Side-chain replacements in a nanobody against a DUF1854 domain-containing protein

The target was a DUF1854 domain-containing protein with this sequence: MKFEKVFNNKKYIRKIEGMGEGLVLFEISAADKRIGQNYHLFYEDKRKPPLDIAINPEDGMIEYISYFVQDEMINNISDIPAIINEGIGISISNENFNENSMNVTVDGRFKFWKLENAILILKDDIKERVLNAYRINDFNNLLFLGDDFVGIELKNLNQEEMIEIMNSKCLL

The starting binder was a nanobody, numbered here sequentially along its chain: QVQLVESGGGLVQAGGSLRLSCAASGFTVRLADMYWYRQAPGKEREWVAAIYSGGGSTEYADSVKGRFTISRDNAKNTVYLQMNSLKPEDTAVYYCYVSYNGPYWGQGTQVTVSA

Every structure and binding effect described here was predicted by computer, and none was measured.

The first design changed leucine 31 to aspartate in the binder's CDR1, and predicted binding fell far below that of the starting sequence. Leu31 had only grazed the target's Gln37, and with aspartate there the nanobody could not be placed reliably on the target. Losing so faint a contact hardly explains the drop. A negative charge may have been unwelcome at this spot, or the loop may have shifted.

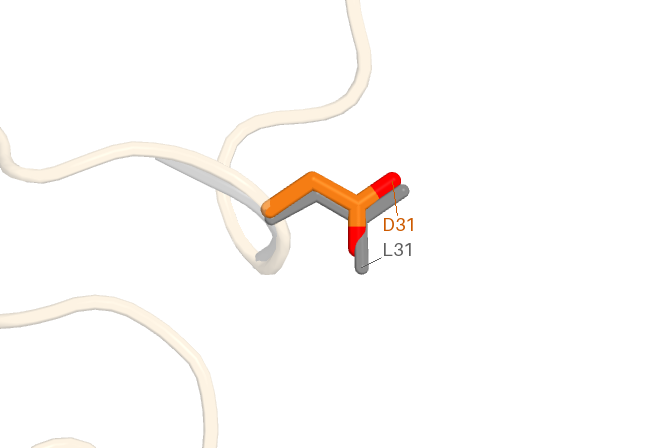
Leucine 31 to aspartate, laid onto the starting pose, with the old side chain in gray and the new one in orange; target residues are blue in these close-ups, though none is near enough to appear here. Throughout, dashed lines are the polar contacts of just the one model drawn; the discussion ignores those that don't recur across predictions.

When the binder underwent a replacement of glycine 102 to methionine, its complex with the target was predicted to form far less readily. Gly102, in CDR3, had brushed the target's Glu27, Lys33 and Tyr64, and the variant had no dependable binding position. Glycine has no side chain and allows backbone angles that other residues resist, so methionine may have crowded the site or strained the loop.

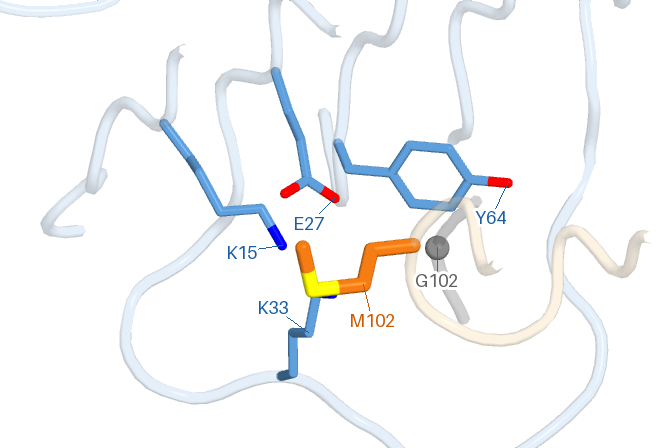
Glycine 102 to methionine, laid onto the starting pose, with the target's Lys15, Glu27, Lys33 and Tyr64.

Changing the same glycine 102 to phenylalanine greatly weakened predicted binding. An aromatic ring could in principle have stacked against the target's Tyr64, but no trustworthy complex emerged. A rigid ring fared as poorly as flexible methionine, which suggested that the trouble lay in having a side chain here.

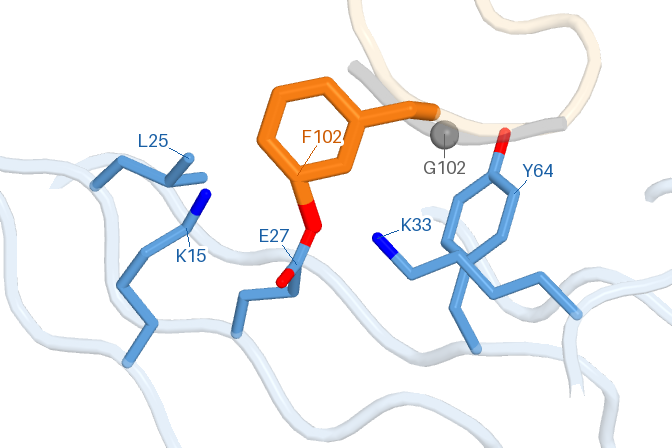
Glycine 102 to phenylalanine, with the target's Lys15, Leu25, Glu27, Lys33 and Tyr64.

With serine 53 to aspartate in the binder's CDR2, predicted binding was down against the parent sequence, the best design so far and at this point still the starting one. Ser53 had made no lasting contact with the target, and the variant's placement was uncertain, so the contacts offered no explanation.

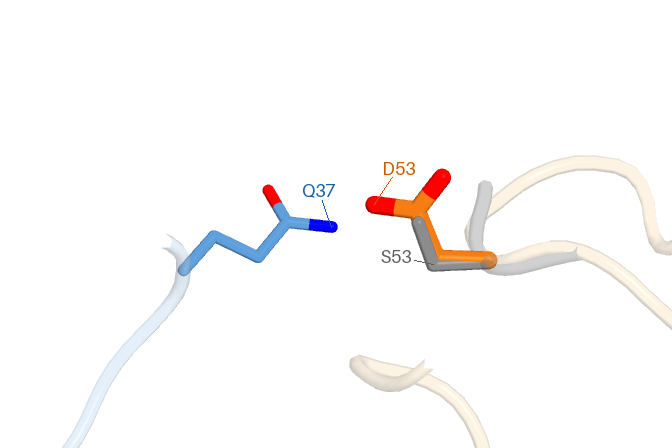
Serine 53 to aspartate, laid onto the starting pose, with the target's Gln37.

After a change of serine 99 to threonine in CDR3, the binder was expected to form its complex much less readily. Ser99 had made a hydrogen bond to the target's Asp52, whose carboxylate is a natural partner for a hydroxyl. Threonine keeps that hydroxyl and adds only a methyl group, yet the binding position became unclear. The space was probably too tight for a branched side chain.

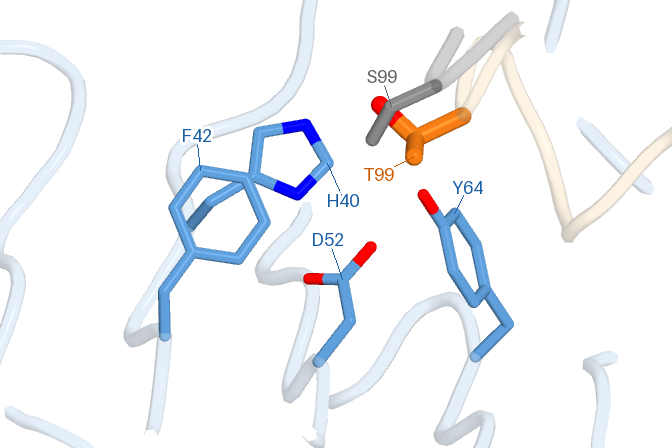
Threonine in place of serine 99, laid onto the starting pose, with the target's His40, Phe42, Asp52 and Tyr64.

Replacing serine 99 with leucine sharply reduced modelled binding, and the nanobody again had no convincing position on the target. Leucine cannot supply serine's hydrogen bond, and it would put a larger, greasy group beside the target's charged Asp52. Both bulk and chemistry may have counted against it.

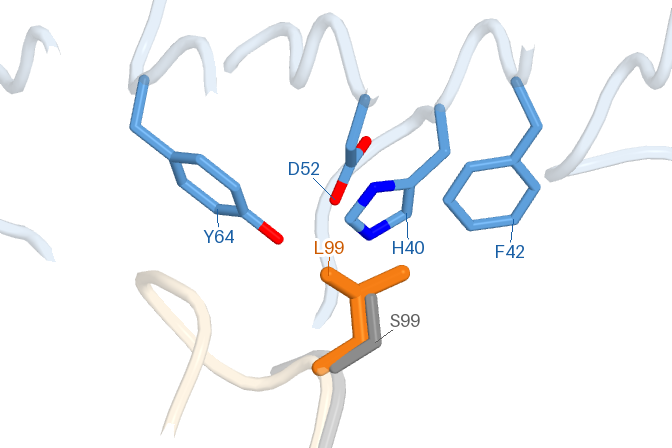
Serine 99 to leucine, laid onto the starting pose, with the target's His40, Phe42, Asp52 and Tyr64.

For serine 99 to histidine on the binder, computed binding was far below the parent sequence. Histidine can donate a hydrogen bond to an aspartate, but no reliable complex appeared in which it reached the target's Asp52. Threonine, leucine and histidine differ in polarity and are all larger than serine, making size the simplest shared explanation.

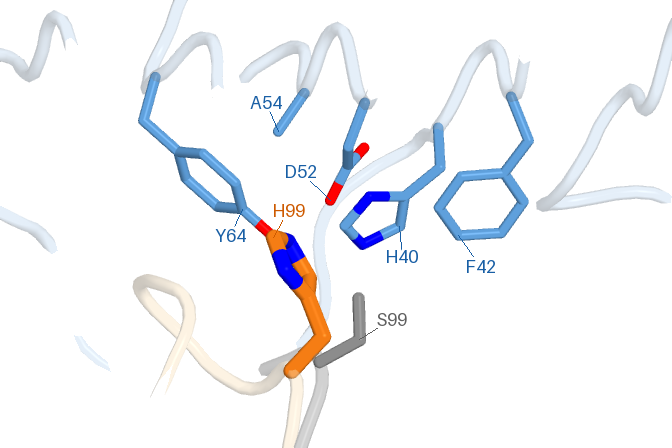
Serine 99 to histidine, laid onto the starting pose, with the target's His40, Phe42, Asp52, Ala54 and Tyr64.

Once the binder carried asparagine 101 to aspartate in CDR3, its complex was predicted to form more readily. Both residues hydrogen bonded to the target's Lys33 through their own backbone, so the differences lay elsewhere. The binder's Tyr100 moved its hydrogen bond from the backbone of the target's Gly36 to that of Gln37, and the backbone of the binder's Gly102 gained a bond to the target's Tyr64. The binder's Trp105 lost its packing against the target's Met19.

Aspartate keeps the shape of asparagine while adding a negative charge. That may have suited a target loop bearing Lys33 and Arg34, although no salt bridge appeared, or it may have helped CDR3 settle. This design became the parent sequence.

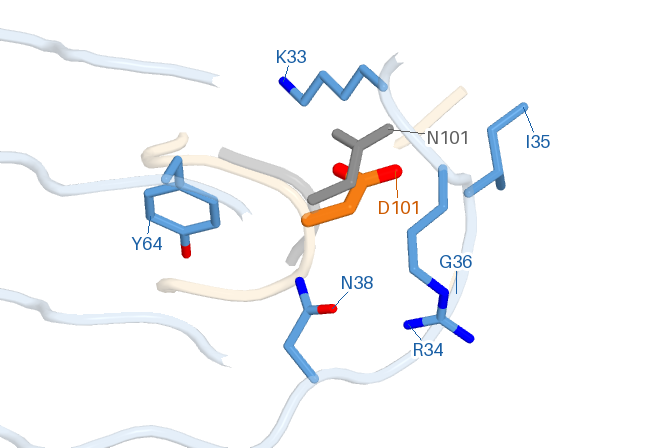
Asparagine 101 to aspartate, with the target's Lys33, Arg34, Ile35, Gly36, Asn38 and Tyr64.

Changing the new aspartate 101 to valine greatly weakened predicted binding, leaving the position of the nanobody in doubt. The bond to the target's Lys33 had come from the backbone, which valine also has, but the side chain influences how that backbone bends. Asparagine and aspartate are both polar and comfortable in tight turns, whereas branched, hydrophobic valine may have distorted the loop.

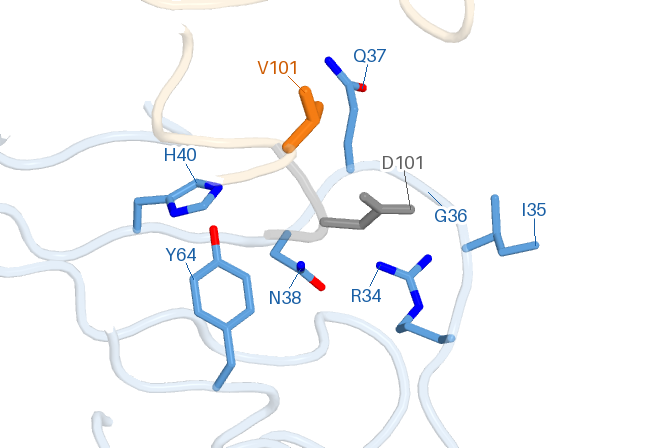
Aspartate 101 to valine, laid onto the parent pose, with the target's Arg34, Ile35, Gly36, Gln37, Asn38, His40 and Tyr64.

With glycine 102 to lysine on the binder, predicted binding was down steeply from the parent sequence. The backbone of Gly102 had by now been bonding to the target's Tyr64. Lysine might have paired with the target's nearby Glu27, but the variant gave no credible complex. As with methionine and phenylalanine, a lack of room or of backbone freedom was the likely cause.

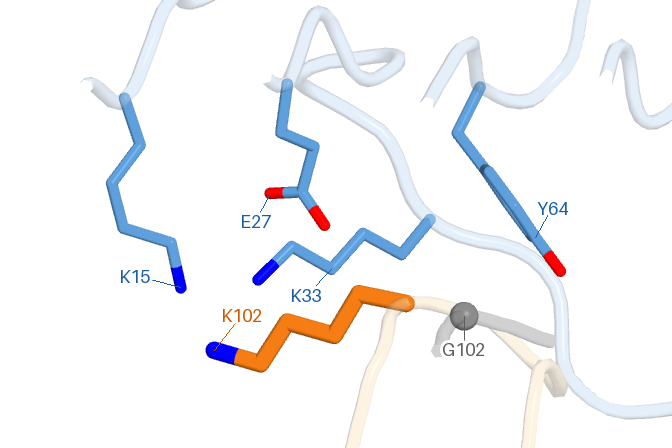
Glycine 102 to lysine, with the target's Lys15, Glu27, Lys33 and Tyr64.

When the binder underwent aspartate 33 to asparagine in CDR1, the complex was predicted to form far more readily. Asp33 had hydrogen bonded to the target's Asn103, whereas Asn33 bonded to the target's Thr105 and rested against its Phe42. The target's Asn103 found a new partner in the backbone of the binder's Leu31. The target's Glu44 also became engaged, with the binder's Tyr35 packing against it and the binder's Tyr52 hydrogen bonding to it.

A neutral amide is easier to bury beside a phenyl ring than a carboxylate, and removing the charge may also have let this face of the binder approach the target's acidic Glu44. This design, carrying both Asn33 and Asp101, became the parent sequence.

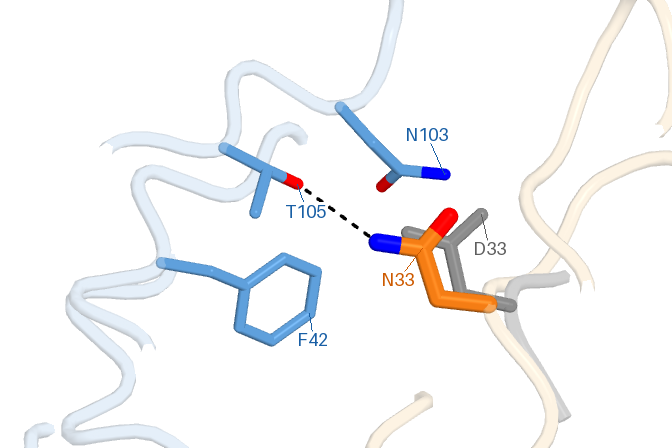
Aspartate 33 to asparagine, with the target's Phe42, Asn103 and Thr105.

Replacing that asparagine 33 with serine weakened modelled binding by a wide margin. Ser33 bonded to the target's Asn103, as aspartate had, and gave up Phe42 and Thr105. The binder's Leu31 lost its backbone bond, and its Tyr35 and Tyr52 no longer packed against the target's Glu44. Serine is neutral too, so removing the charge was evidently not enough. The reach and shape of asparagine's amide seemed to matter as well.

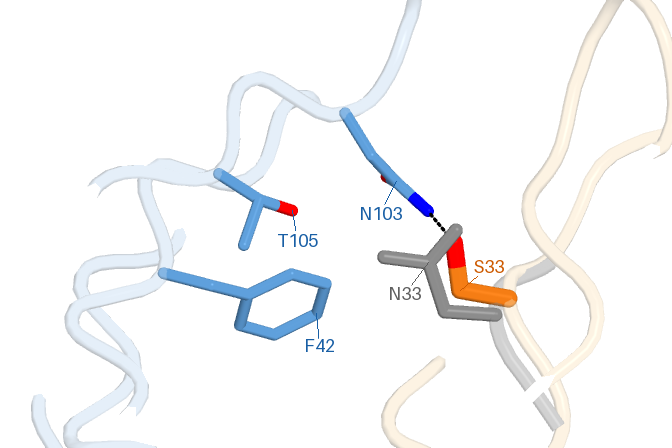
Asparagine 33 to serine, with the target's Phe42, Asn103 and Thr105.

For leucine 31 to alanine on the binder, predicted binding was about level with the parent sequence. Ala31 kept the backbone hydrogen bond to the target's Asn103, while the binder's Tyr100 lost its backbone bond to the target's Asn38. The leucine side chain appeared dispensable. That hinted that the earlier aspartate had suffered from its own charge or polarity, though it was tried in a different background. The parent sequence kept Leu31.

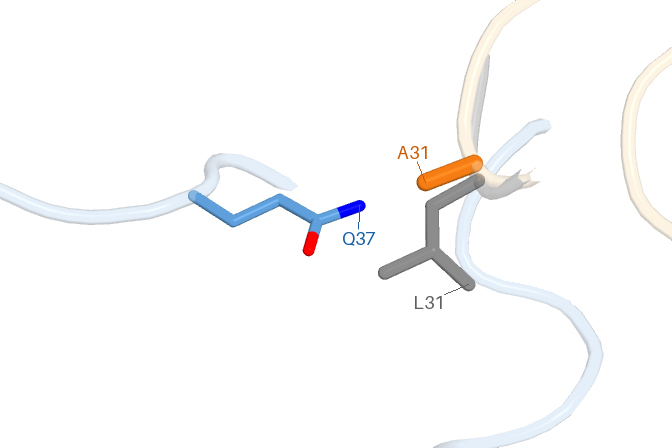
Leucine 31 to alanine, with the target's Gln37.

After a change of tyrosine 100 to threonine in CDR3, the binder was expected to form its complex far less readily. Tyr100 had lain against the target's Gly36 and Gln37 and hydrogen bonded to the backbone of Gln37, while its own backbone bonded to the target's Asn38, His40 and Tyr64. The threonine variant could not be positioned with any certainty. Its short side chain lacks the ring's surface and reach, and that loss probably loosened the backbone bonds too.

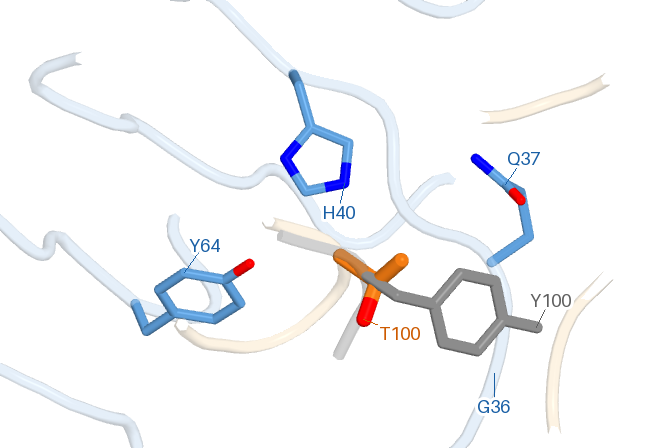
Tyrosine 100 to threonine, laid onto the parent pose, with the target's Gly36, Gln37, His40 and Tyr64.

Changing tyrosine 35 to glutamate in CDR1 greatly weakened predicted binding. Tyr35 had hydrogen bonded to the target's Glu44 and packed against both that residue and the target's Pro50. Glu35 made no persistent contact, and the nanobody sat differently on the target. The replacement removed a ring and a hydrogen bond donor, and in the old arrangement it would probably have set one carboxylate against another.

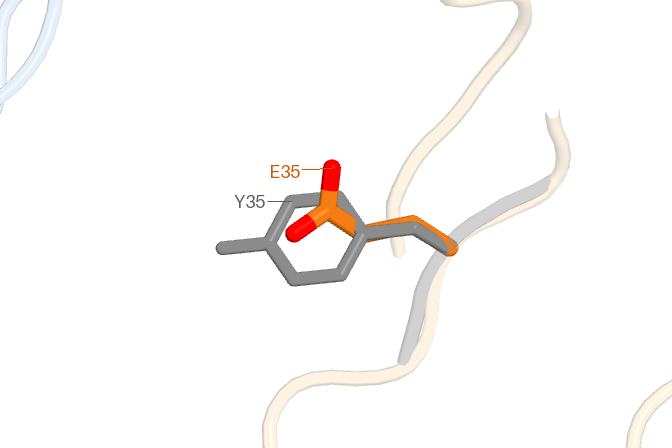
Tyrosine 35 to glutamate, with the old binder laid onto the new pose and no target residue near enough to be drawn.

With glycine 102 to proline on the binder, computed binding was far down against the parent sequence. Proline has no backbone NH and restricts the chain's angles, and Pro102 only skimmed the target's Tyr64, where glycine had made a hydrogen bond. The binder's Tyr100 gained a bond to the target's Gln37, and its Asp101 gained bonds to the target's Asn38. The binder's Tyr52, however, lost its hold on the target's Glu44, and the binder's Glu59 no longer lay near that like charge. The new bonds apparently did not compensate, and the result fitted the earlier signs that this position needed glycine's small size or flexibility.

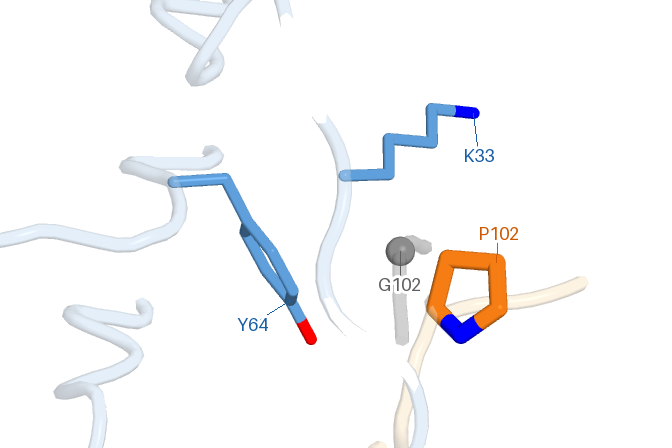
Glycine 102 to proline, with the target's Lys33 and Tyr64.

The best design overall combined asparagine 101 to aspartate with aspartate 33 to asparagine. It was predicted to bind far better than the starting nanobody, with a confidently modelled interface, and its sequence was: QVQLVESGGGLVQAGGSLRLSCAASGFTVRLANMYWYRQAPGKEREWVAAIYSGGGSTEYADSVKGRFTISRDNAKNTVYLQMNSLKPEDTAVYYCYVSYDGPYWGQGTQVTVSA

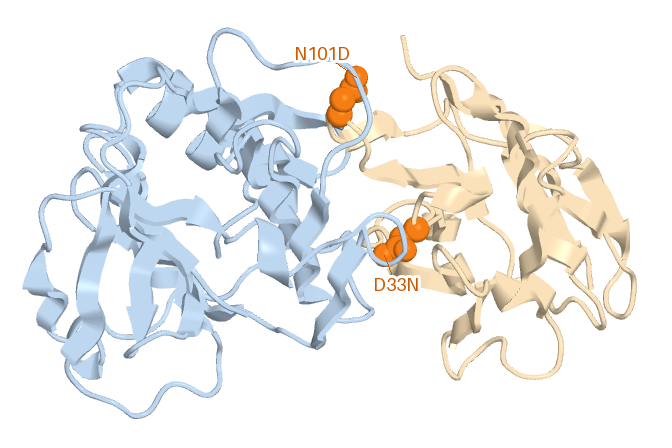
The whole final complex, with the target in pale blue, the binder in pale orange and the side chains that differ from the start as orange spheres.

Against this target, the predictions favored a closely fitted CDR3. That meant a small hydroxyl at binder position 99 for the target's Asp52, tyrosine at 100 along the target's Gly36 and Gln37, aspartate ahead of asparagine at 101, and glycine at 102 beside the target's Tyr64. In CDR1 they favored asparagine at 33 against the target's Phe42 and Thr105, and tyrosine at 35 joining the binder's Tyr52 at the target's Glu44. Position 31 worked through its backbone and accepted leucine or alanine.

Other contacts came from positions that were never varied, so their preferences remained untested. The binder's Tyr37, Tyr97, Pro103 and Trp105 covered a largely hydrophobic patch that included the target's Leu23, Leu25, Pro49 and Phe68. The binder's Glu44 and Glu59 formed salt bridges with the target's Arg47 and Lys46, respectively.

The predictions argued against anything larger than serine at binder position 99, valine at 101, replacing the glycine at 102, or giving up the ring at 35 or 100. They also disfavored serine at 33 and acidic side chains at 31, 33, 35 and 53. Both predicted gains came from exchanging an amide and a carboxylate of nearly the same shape, which suggested that this target rewarded careful placement of charge more than added bulk.